# A helical minibinder against a Bacillaceae ESAT-6-like protein

The target, an ESAT-6-like protein from Bacillaceae: MAGLIRVTPDELERVAAEYRKAGGDIEGILGHIDGLMVNLDGVWDGEAKGAFFEQYDELKEPFRRMHELMEEIHLQLDSTANALRGADADIASQIRR

The starting 93-residue minibinder: QLNLKKMSSSELKAKLMIIILSYGLQIMKIVGKVLAANKKLNKKRTKKIKEIAKEYVKKAKKASKKYSKEALKKIIKKLVKALKKAFKEMEKQ

Co-folded model of the target and the binder:
């Protein structure tokens, strides 16, 4: 094919890996903060604790959705790359015969 | 370092919020990095990521106002700067 701007399977997989790493890093950070909150649950009591945990849950929610979106993008890009490789293989098989 | 036995509830909440928003800044930098590397490939996905990032900064500003701590104001300025840096060129188009 001549003269067209294209995305290759290798480029899609490279980008997918970046989203997978970002998603994993976000998940790791959230897990670390969640561990802090679990430790606090054992040593901090009273009504102020409950209100603070609710405030944390509200702050966490956008990043939980961000992690989910990064994982979704990663999987979609890998799926597209696999589909492109399959189509190329089908074309090559047809040309040989 | 946290000393829970000698802190008022208000002081404890403020120090914990500083820690939480500092981690939020780390996450925002991760988001900006992946957007900078990949923004040309998917406008719809970039818009979704931007909207979620804006929502976080709004919530972080609201949370930081409850504690009136200088450290929190500094973290919020860094969060806003990170958001603006990540999206400024895309919004001029």
């Amino acid at each position: 094919m001549a003269g067209l701007i294209r995305v290759t399977p290798d480029e899609l997989e490279r980008v997918a890996a970046e989203y997978r790493k970002a998603g994993g890093d976000i998940e790791g950070i959230l897990g670390h903060i969640d561990g802090l909150m679990v430790n606090l649950d054992g040593v901090w009591d009273g009504e102020a604790k409950g209100a603070f945990f609710e405030q944390y849950d509200e702050l966490k929610e956008p990043f939980r959705r961000m992690h989910e979106l990064m994982e979704e993008i990663h999987l979609q890009l890998d799926s597209t790359a696999n589909a492109l490789r399959g189509a190329d293989a089908d074309i090559a098989s047809q040309i040989r015969r | 370092q946290l000393n829970l036995k000698k802190m008022s509830s208000s002081e404890l909440k403020a120090k914990l919020m500083i820690i939480i928003l500092s981690y939020g800044l780390q996450i925002m930098k991760i988001v900006g990095k992946v957007l900078a590397a990949n923004k040309k490939l998917n406008k719809k996905r970039t818009k979704k990521i931007k909207e979620i990032a804006k929502e976080y900064v709004k919530k972080a500003k609201k949370a930081s106002k409850k504690y009136s701590k200088e450290a929190l104001k500094k973290i919020i300025k860094k969060l806003v700067k990170a958001l603006k840096k990540a999206f400024k060129e895309m919004e001029k188009q």

The site is a long, largely hydrophobic face of the target's helices, plus the loop carrying Trp44. The binder lays two helices along it. All structures and changes in binding here are computed, not measured. Each mutant is built on, and compared with, the best design so far, called the reference.

## Along the helices

The opening mutant changes the binder's leucine 21 to arginine, in a first-helix position resting on target Leu59. Our model suggests this severely hinders recognition. No reliable pose emerges, probably because a charge is poorly tolerated in this hydrophobic contact.

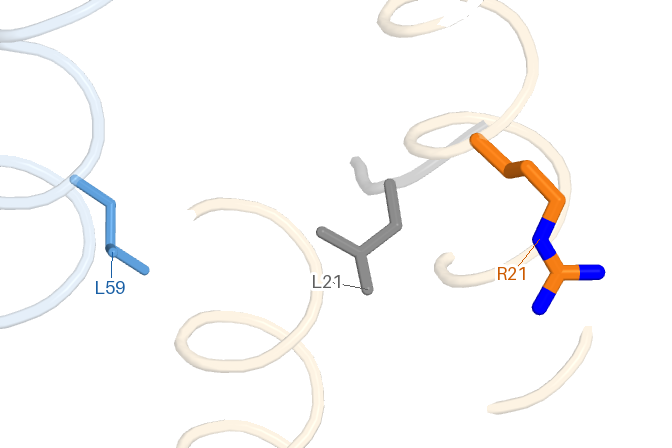
Leucine 21 to arginine beside target Leu59, with the old side chain gray, the new orange and target residues blue. These views use one predicted model apiece and draw its polar contacts as dashes; the text goes by what most predictions agree on, which may be fewer bonds.

On the second helix, arginine 45 to lysine alters a residue that touches target Ile73 and hydrogen-bonds to Gln76. Predicted binding is about the same, so the reference stays. Lysine keeps Ile73 and swaps the hydrogen bond for a Glu72 salt bridge, apparently an even trade.

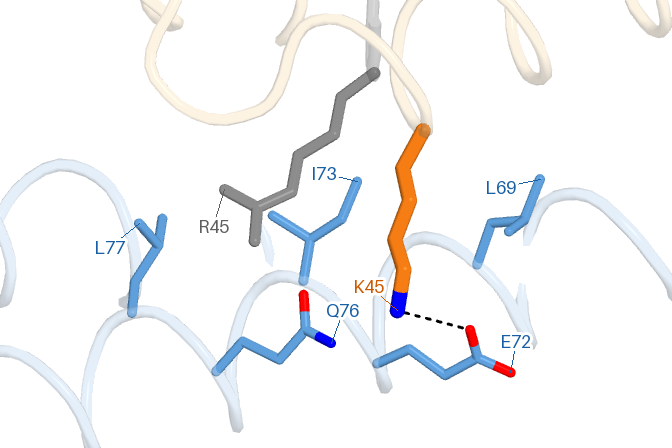
Arginine 45 to lysine with target Glu72, Ile73 and Gln76.

Isoleucine 49 to valine shortens a side chain lying against target Met66, Leu69 and Met70. The prediction: a worse binder. Of these, valine retains only Met66, suggesting that the extra carbon helps fill the patch.

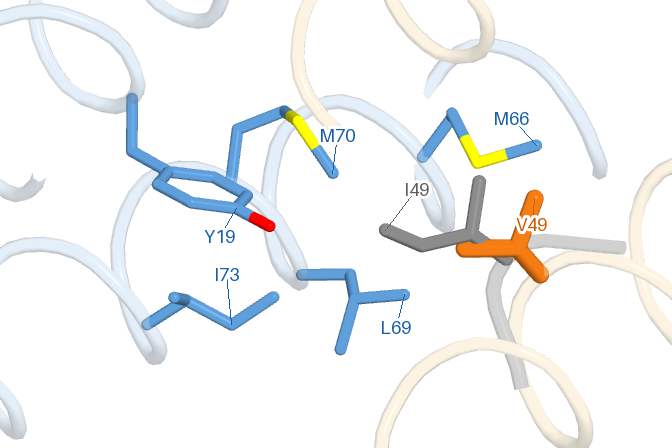
Isoleucine 49 to valine with target Met66, Leu69 and Met70.

Next come methionine 17 to proline and lysine 59 to proline. The methionine contacts target Phe52, Gln55 and Leu59; the lysine meets Pro62 and the Glu58 backbone. Carrying both, the binder is predicted to be far weaker, with no dependable pose. Either proline could disrupt its helix.

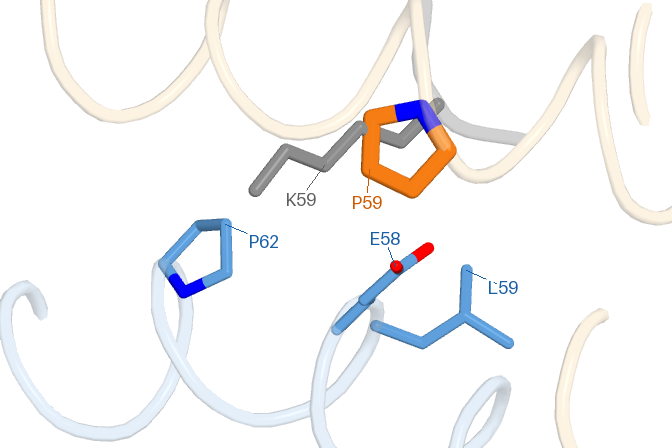
Lysine 59 to proline with target Glu58, Leu59 and Pro62.

Lysine 13 to leucine removes a charge lying against target Trp44 and Phe52. For this mutant, predicted affinity declines. Leucine still touches both rings, so the local contacts do not explain the loss.

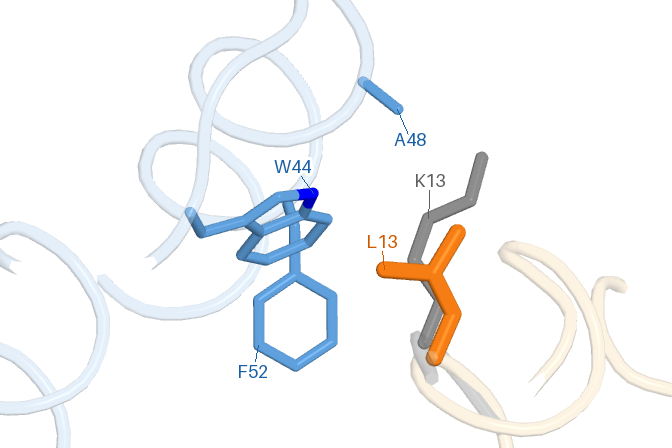
Lysine 13 to leucine with target Trp44 and Phe52.

Glycine 24 to aspartate comes with lysine 66 to glutamine; the old residues graze target Phe63 and Gln55, respectively. The model suggests greatly impaired recognition and finds no convincing pose. A carboxylate crowded against Phe63 is a plausible cause, though neither edit is tested alone.

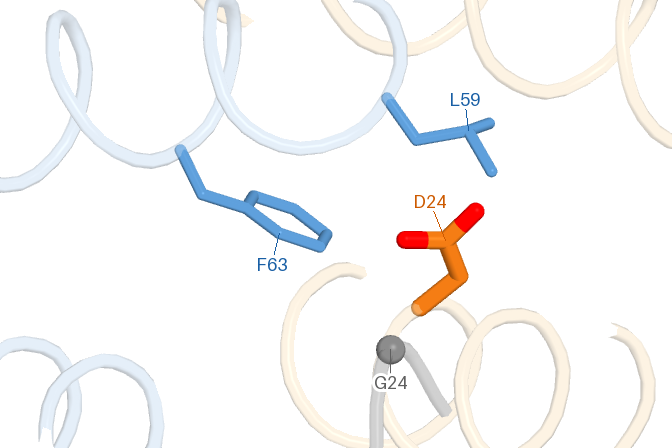
Glycine 24 to aspartate, overlaid on the earlier pose, near target Leu59 and Phe63.

Valine 31 to leucine is paired with isoleucine 49 to valine. Both old residues contact target Met66 and Met70, and the isoleucine also reaches Leu69. With these in place, predicted binding is weaker. Leucine keeps both methionines, but the binder's Val49 and Val34 lose Met70. Enlarging position 31 apparently fails to compensate for shortening 49.

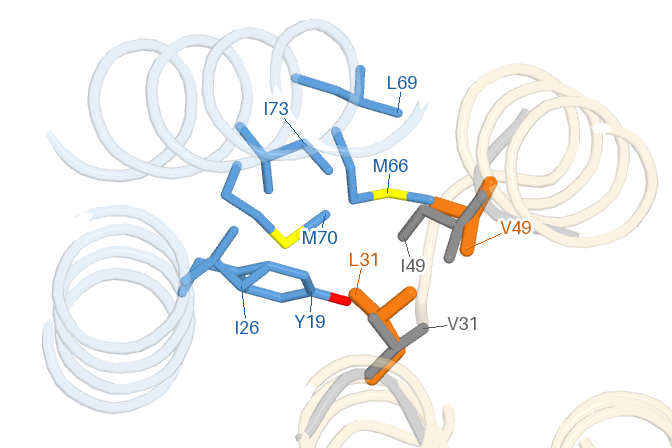
Valine 31 to leucine and isoleucine 49 to valine around target Met66, Leu69 and Met70.

Lysine 13 to tyrosine, at target Trp44 and Phe52, is combined with glycine 24 to methionine, beside target Phe63. The computed result: a much worse binder. Tyrosine loses Trp44, while methionine presses on Leu59 and Phe63. Contacts also vanish at the far end, so added bulk may shift the binder, with either edit responsible.

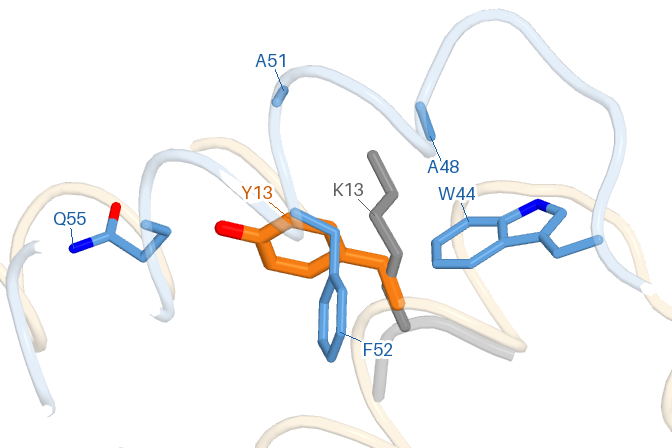
Lysine 13 to tyrosine with target Trp44, Ala48 and Phe52.

## The ends of the site and the Leu59 patch

Serine 9 to aspartate changes a residue that only brushes target Trp44 and Ala48. Carrying it, the binder is predicted to be stronger, and this mutant becomes the reference. Aspartate sits against both residues and hydrogen-bonds to Trp44, probably anchoring this end of the first helix.

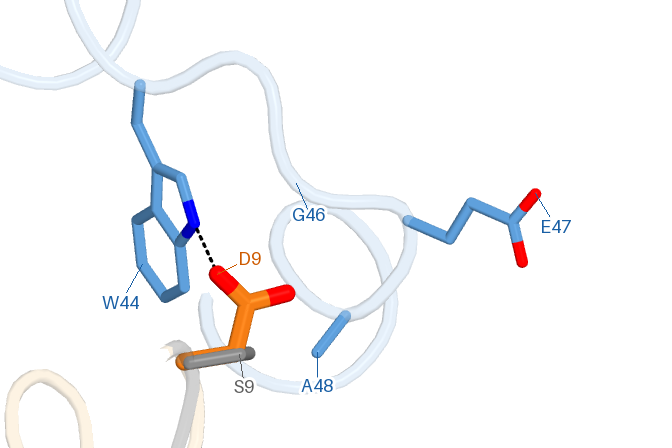
Serine 9 to aspartate with target Trp44, Gly46, Glu47 and Ala48.

Lysine 40 to phenylalanine, in the binder's connecting loop, accompanies lysine 47 to glutamate. Neither lysine has a lasting target contact. Predicted affinity holds steady, and the pair is not kept. Phenylalanine reaches target Val7, Glu11, Leu12 and Val15, while glutamate stays clear. Neighboring contacts rearrange, perhaps offsetting any gain.

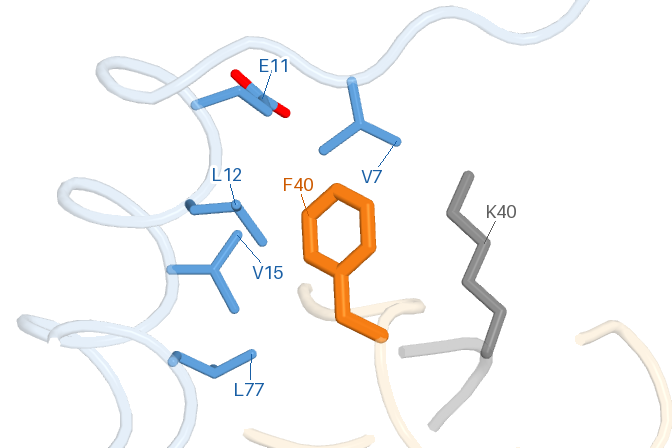
Lysine 40 to phenylalanine, with the old binder overlaid on the new pose, near target Val7, Glu11, Leu12 and Val15.

Alanine 60 to tyrosine enlarges a side chain just within reach of target Leu59. Our model suggests this strongly hinders recognition. Tyrosine contacts Leu59, but the binder's Leu21 loses it, so the ring seems to displace existing packing.

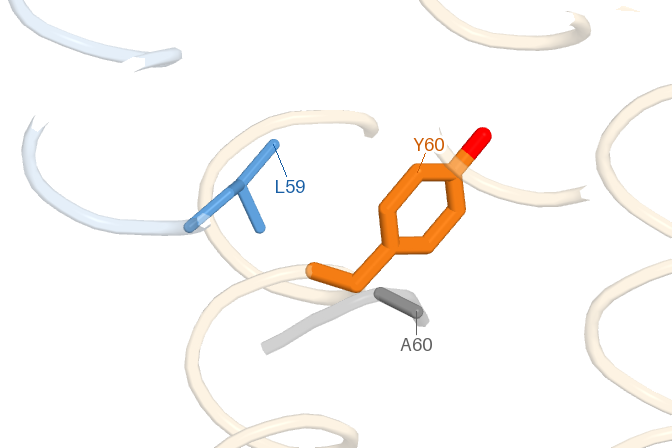
Alanine 60 to tyrosine beside target Leu59.

Asparagine 42 to tryptophan replaces a loop residue that hydrogen-bonds to target Gln76. With tryptophan in place, modelled binding is weaker. The ring lies on Gln76 and Leu77, which apparently does not repay the lost hydrogen bond.

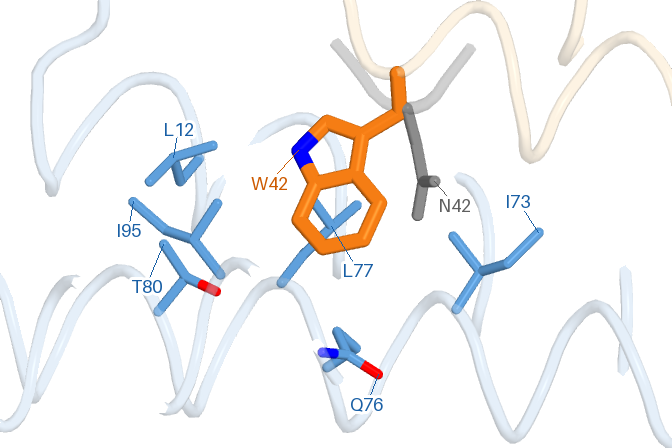
Asparagine 42 to tryptophan with target Gln76 and Leu77.

Lysine 13 to glutamate comes with arginine 45 to lysine. In this reference, Lys13 touches target Trp44, Ala48 and Phe52, while Arg45 touches Ile73 and pairs with Glu72. The prediction: a better binder, and both edits carry forward. Glutamate retains the two rings, and Lys45 keeps arginine's partners. Since Lys45 alone was neutral earlier, glutamate is the likelier contributor, though it is never tested alone and no new contact explains the gain.

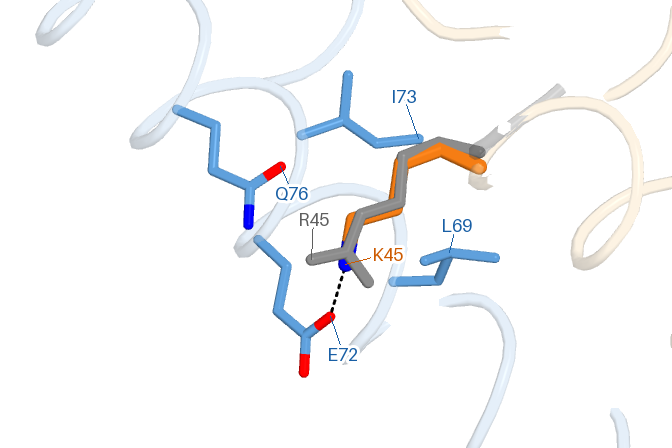
Arginine 45 to lysine with target Leu69, Glu72, Ile73 and Gln76.

## The flanks and the central face

Lysine 39 to asparagine alters a loop residue with no stable contact, while tyrosine 67 to isoleucine replaces a hydrogen-bond partner of target Gln55. Carrying both, the binder is expected to be weaker. Asparagine merely skims target Tyr19, and isoleucine has no steady partner. The missing hydrogen bond may be the cost, but the edits are not separated.

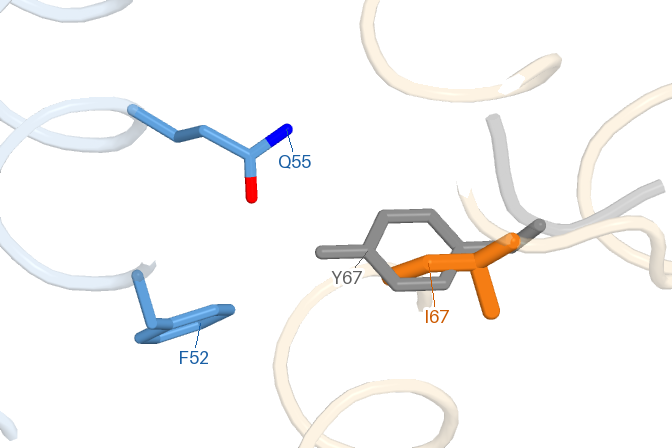
Tyrosine 67 to isoleucine near target Phe52 and Gln55.

Isoleucine 27 to proline changes a first-helix residue nestled among target Ile26, Ile29 and Phe63. Predicted affinity falls sharply, and no trustworthy pose remains. Proline probably both distorts the helix and leaves this hydrophobic patch underfilled.

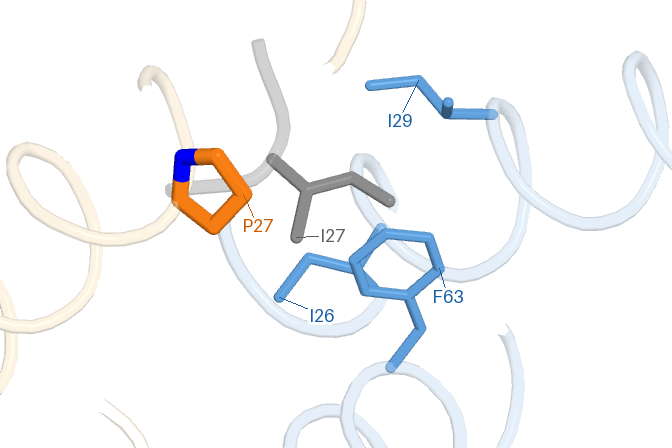
Isoleucine 27 to proline, overlaid on the earlier pose, with target Ile26, Ile29 and Phe63.

Tyrosine 23 to threonine removes a ring that contacts target Ile29, His32 and Ile33 and hydrogen-bonds to His32. The model suggests recognition is essentially unaffected, and the reference stands. Threonine keeps only Ile33, but the binder's Ile20, Ile27 and Val34 gain contacts that may compensate.

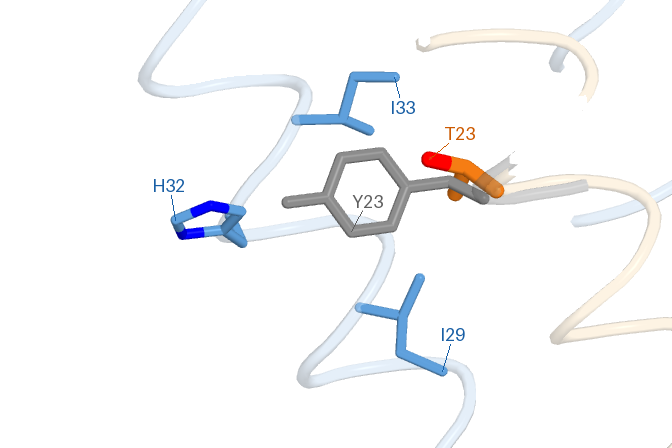
Tyrosine 23 to threonine with target Ile29, His32 and Ile33.

Glutamate 13 to tyrosine, at target Trp44 and Phe52, is paired with lysine 66 to glutamate, at the fringe of target Gln55. With both in place, predicted binding is weaker. Tyrosine leaves Trp44 to lie on Ala48, Ala51 and Phe52, Glu66 stays peripheral, and the binder's Tyr67 loses its Gln55 hydrogen bond. Either edit could contribute, though both Tyr13 mutants give up Trp44.

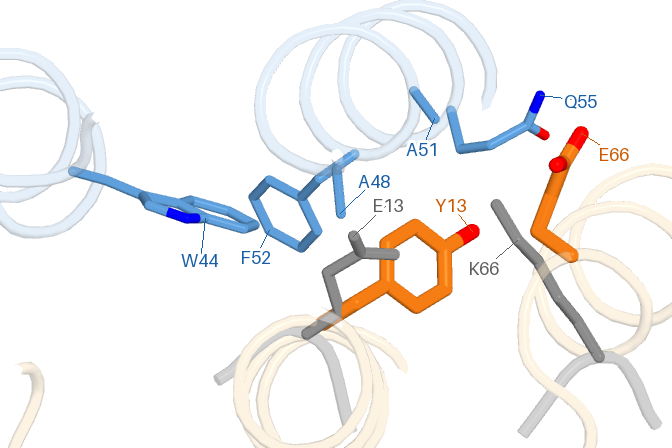
Glutamate 13 to tyrosine and lysine 66 to glutamate with target Trp44, Ala48, Ala51, Phe52 and Gln55.

## The resulting interface

The best design carries serine 9 to aspartate, lysine 13 to glutamate and arginine 45 to lysine. It is predicted to bind better than the start, with a confidently modelled interface.

Its sequence: QLNLKKMSDSELEAKLMIIILSYGLQIMKIVGKVLAANKKLNKKKTKKIKEIAKEYVKKAKKASKKYSKEALKKIIKKLVKALKKAFKEMEKQ

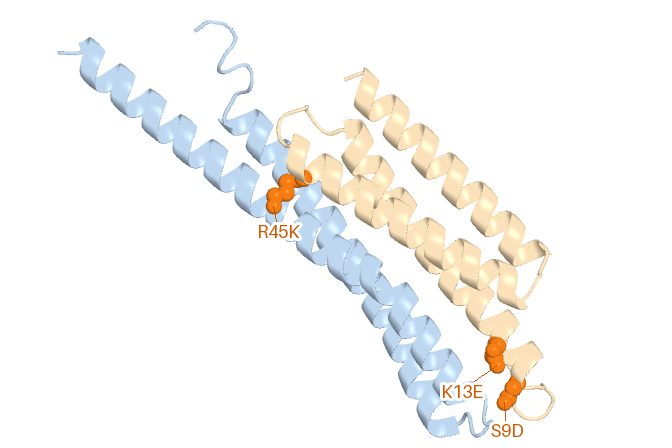
The final complex, target pale blue and binder pale orange, with side chains that differ from the start as orange spheres.

The predictions favor a hydrophobic center with polar contacts at its edges. Binder Leu16, Met17, Ile20, Leu21 and Ile27 cover the target from Trp44 and Phe52 to Leu59 and Phe63, while Ile49 suits the Met66 patch better than valine. Beside target Trp44, the model prefers aspartate at binder position 9 and probably glutamate at 13. Either lysine or arginine serves at 45, facing target Glu72, and the hydrogen-bonding Asn42 and Tyr67 look worth keeping. Position 23 tolerates a smaller side chain.

The predictions argue for keeping position 60 small, and probably 24 too. They disfavor helical prolines, arginine at 21, and leucine or probably tyrosine at 13. Bulk added simply to touch more target surface brings no predicted gain in these mutants.